# Substitutions in a nanobody against a DUF2087 domain

The site on this DUF2087 domain-containing protein, from a Gammaproteobacteria bacterium, posed a mixed chemical problem. Its strands, loops and helices placed greasy side chains beside charged ones, so a binder had to cover hydrocarbon without stranding polar groups.

Target sequence: MDRTATEGILRRLLKGGRMRRLPRSRKDTEVFLAIAALSFHPRGILAEADINEHLTEWLEPFASIDHVTLRRCLVDHGMLLRDAAGNNYRANQAVISKAIEPDVRSLLPGDILDALERERAERKRATGQAERDVS

Starting nanobody: QVQLVQSGGGLVQAGGSLRLSCAASVRIDSLYFMGWYRQAPGKQRELVADIYEGDGTDYADSGKGRFTISRDNAKNTVYLQMNRLKPEDTAVYYCHAAESSWLDGMAWGQGTQVTVSS

A model of the two together, with the target as the first chain:
């Protein structure tokens, strides 16, 4: 999925404000998880604590999703690889690359959310002005 | 048990080139991925480049445009071509490979010193 199409999905997911849950659809979930996994690039092998810290920081601008839930979903969908003990993790670029193009890394969900909030405020102001003009 | 034997490396002037080689004890087209990490003194080991099934590649930003990973299945060997070397490329370079999506069986080469003098 190219950058433009991926941005469209993120805008739809963030249209109602901060994400509180993972996406409902299989397609949206796969794309979202791939974006999350791509955010680790170019970090190599990481301990579980480093994964948790990264995901916590990555989610903070745009979501209230539990980072442990996200980490488990990333593993379950093959976006993160790990050892059986959960001591070592790495992003699975082979799977990520099948879902999204590399330039998607420049898409920041927090910036998209900020843009959507500005657009909503502008429409609300314009609507309020039109109602006053009529009344 | 996959064994990885590295060759290449050494001392080179800034702006020079080196090619690192990594020979595997098994067919490399059966491996989940292979690639290179590097470790400079006092730093953590970091990704340099990976090659996947179907010849998909991934590069860290530090070497992008200067480094090329490739493989020769007939020789069971992966190569890292490093061009326009800089003093900050000085590190021990480690080949690695995984037989599956589980990291438990990941193998490492012995390490090869690369030193880039100014």

All structures and binding verdicts here came from computation, not experiment. Numbering runs sequentially along each chain, without an antibody scheme.

Initially, the nanobody's CDR3 lay along target residues 81–84, CDR1 and CDR2 met residues 90–94, and the framework reached residues 42–45. Each step modified the best design so far, called the reference, and was compared with it.

## Step 1: S101L

Binder Ser101, in CDR3, only grazed target Leu81 and Arg82. Replacing it with leucine was predicted to impair binding, and the reference stayed. Leu101 did rest against Leu81, a reasonable hydrophobic pairing, so the contacts did not explain the loss.

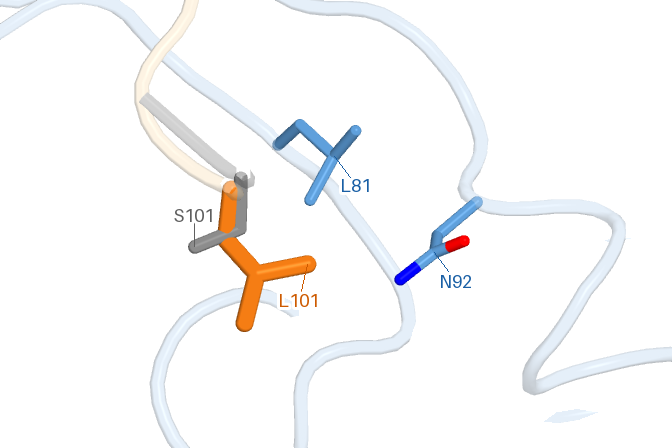
S101L near target Leu81 and Asn92, with the old side chain gray, the new one orange and target residues blue. The close-ups each come from a single predicted structure, whose polar contacts are dashed; the description keeps to bonds found in a majority of the models.

## Step 2: Y52N, D58S, S101W and D104S

In CDR2, Tyr52 lay against target Gln93 and Ala94, while Asp58 hydrogen-bonded to His41 and touched Gln93. In CDR3, Ser101 made little contact, and Asp104 met target Asp83 and bonded to Ala84's backbone. The variant was a far poorer predicted binder and was dropped. It could not be placed reliably; shrinking three contacting side chains together may have removed too much support.

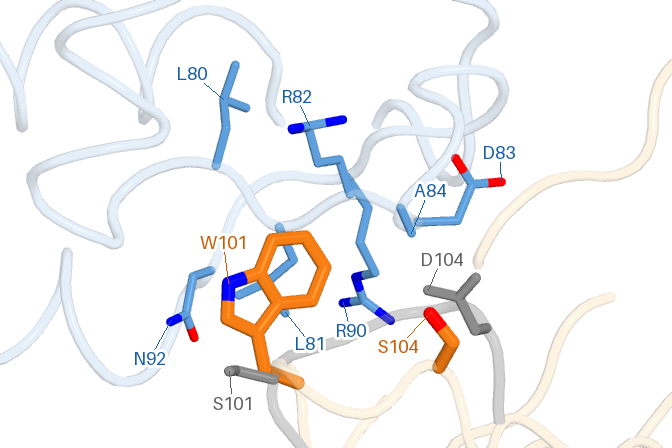
S101W and D104S, laid onto the earlier pose, near target Leu81, Arg82, Asp83 and Ala84.

## Step 3: D58M, S101D, W102Y and M106L

Besides Asp58 and Ser101, this step changed two CDR3 residues: Trp102, which covered target Arg82, Asp83 and Ala84, and Met106, which touched Ile45. Binding was predicted to weaken, leaving the reference unchanged. Met58 touched His41 and Gln93 without a hydrogen bond, Asp101 skimmed Leu81, Tyr102 reached only Ala84, and Leu106 still met Ile45. No single culprit could be identified.

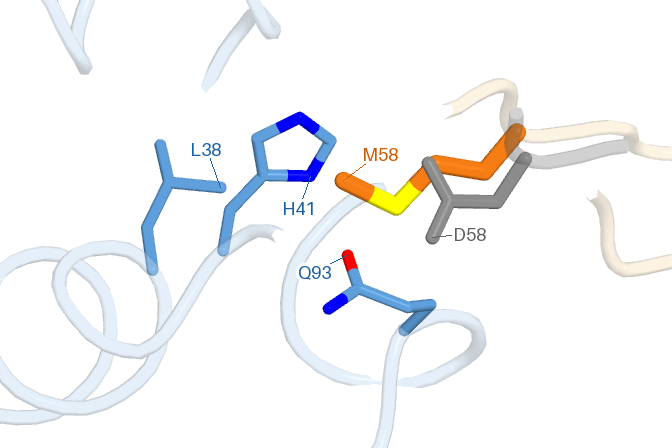
D58M beside target His41 and Gln93.

## Step 4: Y32T and Y52H

Tyr32, in CDR1, hydrogen-bonded to target Asn92, and Tyr52 contacted Gln93 and Ala94. The pair of substitutions gave a poorer predicted binder, which was set aside. His52 bonded to target Arg90 and kept Gln93, but Thr32 merely brushed Leu81. Binder Tyr59 also lost its backbone bond to His41, and Asp61 its salt bridge to Arg105. Those losses probably outweighed the new contacts.

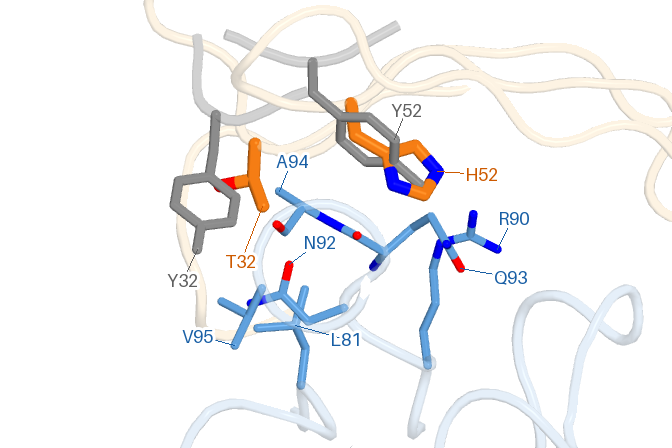
Y52H and Y32T near target Leu81, Arg90, Asn92 and Gln93.

## Step 5: F33H and L103I

Phe33, in CDR1, leaned on target Leu81 and Arg90. Leu103, in CDR3, nestled among target residues 81–83 and 88–90, pairing its backbone with Arg82's. This variant was expected to be a much weaker binder and was discarded. No dependable pose emerged. Histidine's polarity or isoleucine's branching near the backbone could have disturbed the fit.

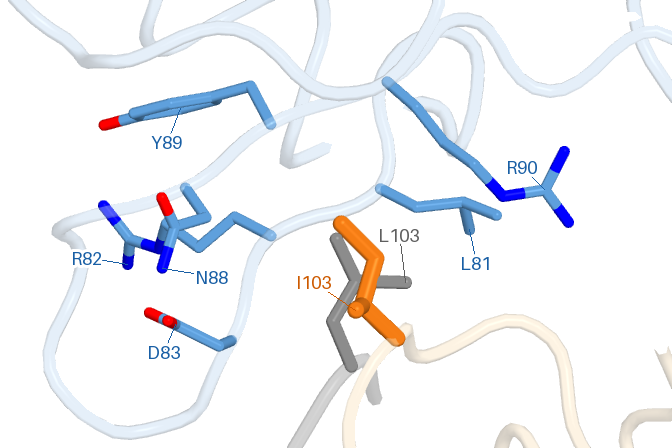
L103I among target Leu81, Arg82, Tyr89 and Arg90.

## Step 6: F33W and L103S

Here Phe33, beside target Leu81 and Arg90, was enlarged, while the well-surrounded Leu103 became small and polar. Predicted binding fell sharply, and the reference held. The placement was again uncertain. Serine probably left leucine's space unfilled, though tryptophan might also have crowded the interface.

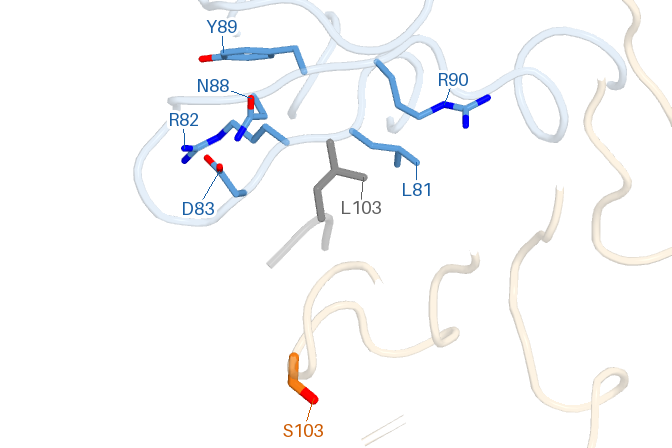
L103S, laid onto the earlier pose, among target Leu81, Arg82, Tyr89 and Arg90.

## Step 7: D58N and W102S

Asp58 bonded to target His41 and touched Gln93, while Trp102 spread over residues 82–84. The variant was predicted to bind more tightly and became the reference. Asn58 preserved both interactions without a charge, and Ser102 only skimmed Arg82. The large ring was apparently dispensable, and a neutral amide may have been cheaper to desolvate, but neither substitution was tested alone.

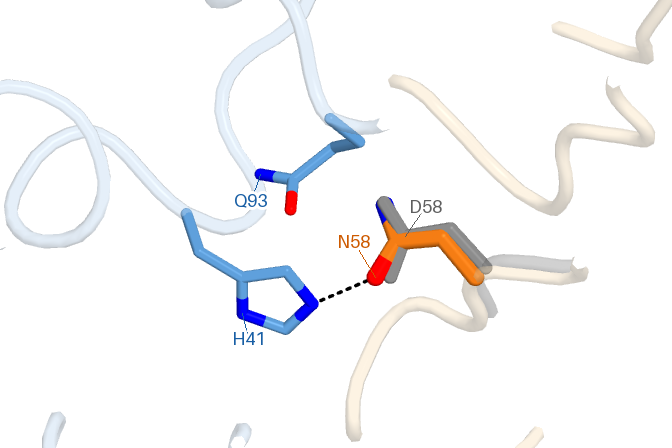
D58N beside target His41 and Gln93.

## Step 8: A98L

Binder Ala98, at the base of CDR3, had no lasting target contact. Leucine there was predicted to improve binding and was carried forward. Leu98 itself only brushed target Leu81 and Arg90, but binder Phe33 gained contacts with Asn92, Gln93 and Ala94. The benefit may have been indirect, with the added bulk supporting that ring.

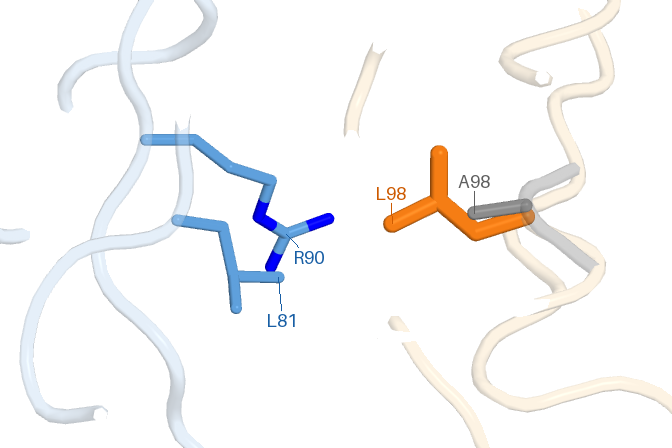
A98L near target Leu81 and Arg90.

## Step 9: Y32S, E53W and L98Y

Tyr32 touched target Leu81 and bonded to Asn92, Glu53 in CDR2 formed a salt bridge with target Lys98, and binder Leu98 lightly met Leu81 and Arg90. The result, a much poorer predicted binder, was not kept. Without a trustworthy pose, plausible causes included losing Tyr32's bond and having to accommodate two bulky rings.

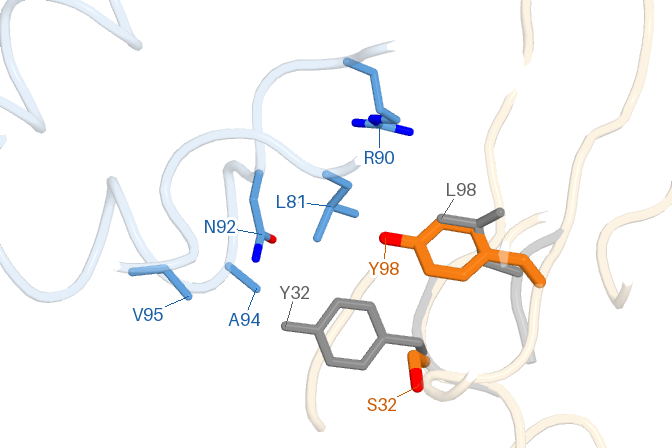
L98Y and Y32S, laid onto the earlier pose, near target Leu81, Arg90 and Asn92.

## Step 10: F33Y and D104F

Phe33 now contacted target Leu81, Arg90 and residues 92–94, while Asp104 lay by Asp83 and bonded to Ala84's backbone. These substitutions were predicted to impair binding severely and were abandoned. The complex could not be modelled with confidence. Phenylalanine's side chain cannot make aspartate's hydrogen bonds, and tyrosine's hydroxyl may have lacked room.

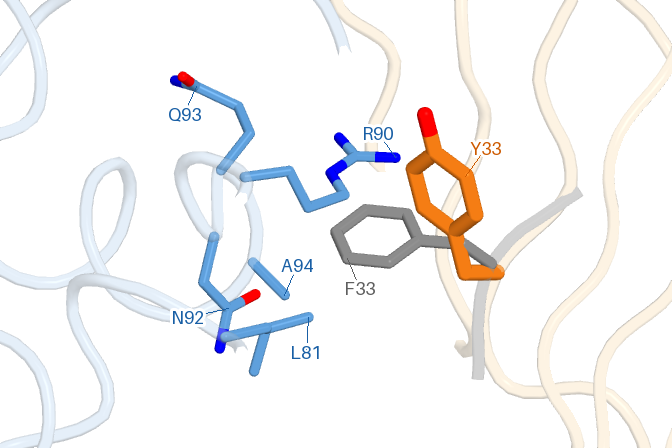
F33Y, laid onto the earlier pose, near target Leu81, Arg90, Asn92, Gln93 and Ala94.

## Step 11: E53Q, G56L, S100G and S101L

Glu53 paired with target Lys98, Gly56 in CDR2 and Ser100 in CDR3 had no steady partners, and Ser101 grazed Leu81. The combination was expected to be a stronger binder and became the reference.

Leu56 reached target Gln93, Ala94 and Ser97, and Leu101 met Leu81, while Gln53 and Gly100 stayed clear. Binder Tyr52 gained hydrogen bonds to Arg90 and Gln93's backbone, and Tyr37 to Ile45's backbone, although Phe33 lost some contacts. The added packing and bonds plausibly outweighed the lost salt bridge. S101L had been unfavorable alone, so it either depended on context or was offset by its companions.

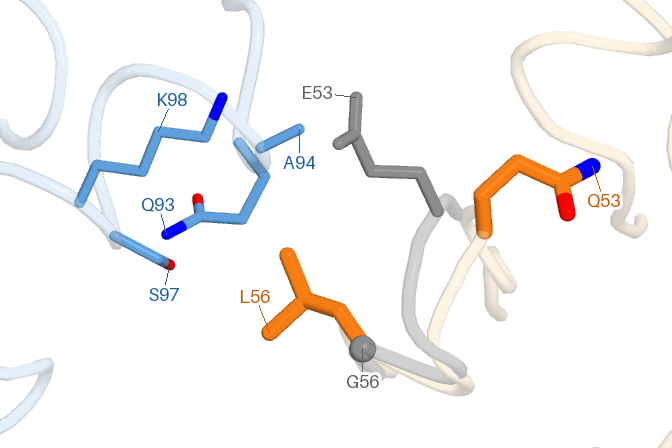
G56L and E53Q near target Gln93, Ala94, Ser97 and Lys98.

## Step 12: S30T, D55G and N58T

Ser30 in CDR1 and Asp55 in CDR2 made no persistent contact, whereas Asn58 bonded to target His41 and touched Gln93. This variant was a better predicted binder and took over as the reference. Thr30 and Gly55 stayed off the target, Thr58 kept only Gln93, and Leu56 lost Ala94 and Ser97. The contacts offered no explanation, although glycine may have eased the CDR2 turn.

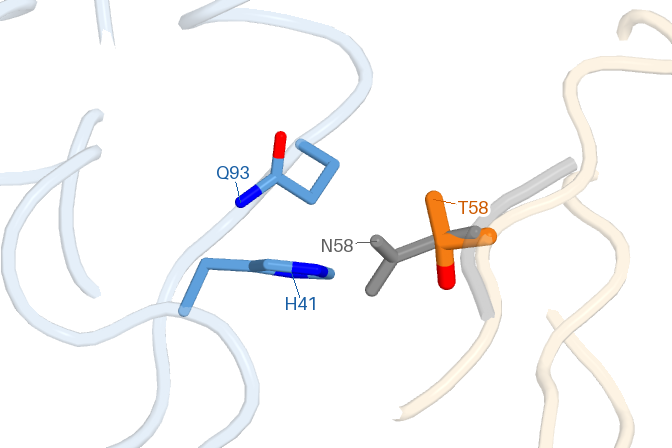
N58T near target His41 and Gln93.

## Step 13: F33Y, L56V and L103I

Phe33 rested on target Arg90, Leu56 touched Gln93, and Leu103 retained its place between the strands. The variant was predicted to bind far more weakly and was rejected. No reliable pose was found. F33Y and L103I had each appeared in an earlier large loss, but always with other substitutions, so blame remained shared.

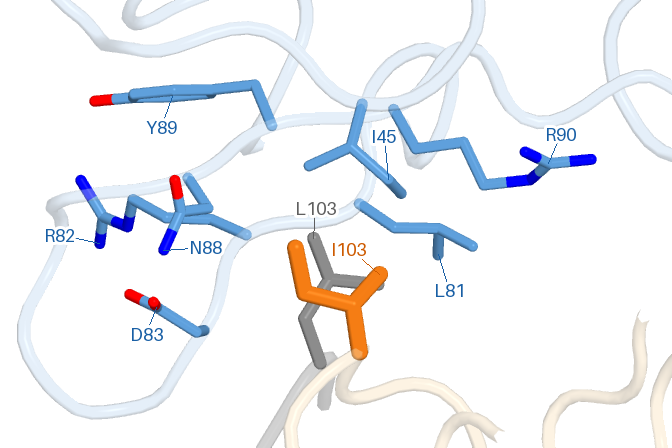
L103I among target Leu81, Arg82, Asn88, Tyr89 and Arg90.

## Step 14: F33L and L98V

Phe33 contacted target Arg90, and binder Leu98 just reached Leu81. Predicted binding was essentially unchanged, so the reference stayed. Leu33 still met Arg90, Val98 lost touch with the target, and binder His96 and Met106 picked up Ile45 and Asn88, respectively. With Leu103 intact, position 33 apparently did not need an aromatic ring.

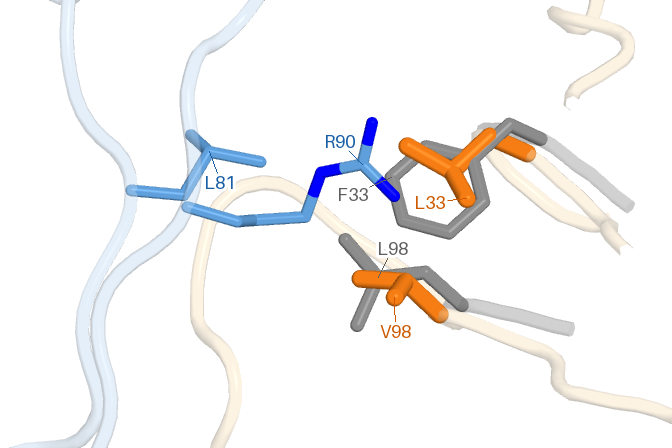
F33L and L98V near target Leu81 and Arg90.

## Step 15: D50M and Y52F

Asp50, in CDR2, formed a salt bridge with target Arg90, while Tyr52 bonded to Arg90 and Gln93's backbone and covered Gln93 and Ala94. The variant was expected to be a far weaker binder and was not adopted. The pose shifted: both new residues met Ala94, Phe52 also reached target Lys98, and Tyr32 lost Leu81 and Asn92. Removing both polar partners of Arg90 probably released an anchor.

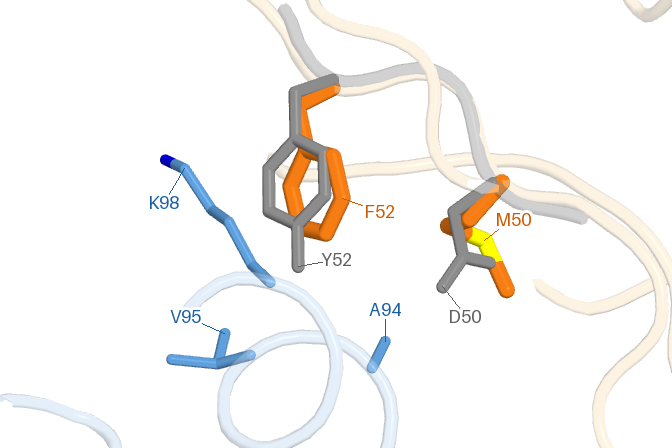
Y52F and D50M near target Ala94, Val95 and Lys98, with the old binder laid onto the new pose.

## The resulting design

The reference from step 12 was the best overall, a far better predicted binder than the start, with a confidently modelled interface. It carried S30T, E53Q, D55G, G56L, D58T, A98L, S100G, S101L and W102S.

Final sequence: QVQLVQSGGGLVQAGGSLRLSCAASVRIDTLYFMGWYRQAPGKQRELVADIYQGGLTTYADSGKGRFTISRDNAKNTVYLQMNRLKPEDTAVYYCHALEGLSLDGMAWGQGTQVTVSS

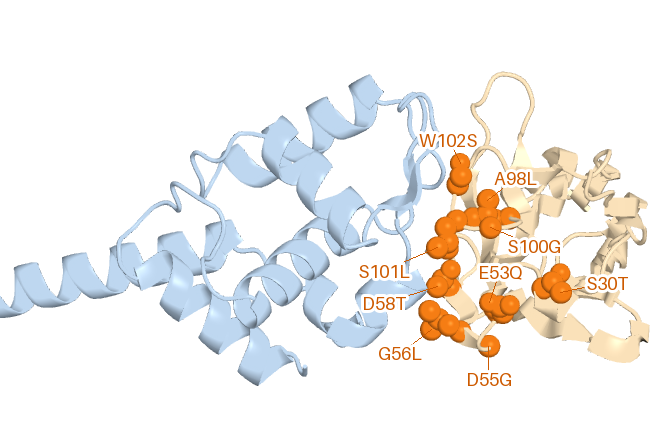
The final complex, with the target pale blue, the binder pale orange and side chains that differ from the start as orange spheres.

## What the target wanted

The predictions favored keeping a core of original binder residues: Leu103 against the target's strands, acidic Asp50 and hydroxyl-bearing Tyr52 at Arg90, Tyr32 at Asn92, and Asp104 at Ala84's backbone. Every variant altering these fared worse, though none was changed alone. Around them, Tyr37 and Trp108 covered target Ile45, and Asp61 paired with Arg105.

Gains in predicted binding came at the margins. Leucine at binder position 98 was the only isolated improvement; leucine at 56, a small neutral polar residue at 58 and serine at 102 belonged to favorable combinations. Position 33 accepted phenylalanine or leucine, whereas variants with histidine, tyrosine or tryptophan there all did badly. The predictions argued against reshaping Leu103, shrinking the two tyrosines at 32 and 52, or replacing Arg90's polar partners with hydrophobic side chains.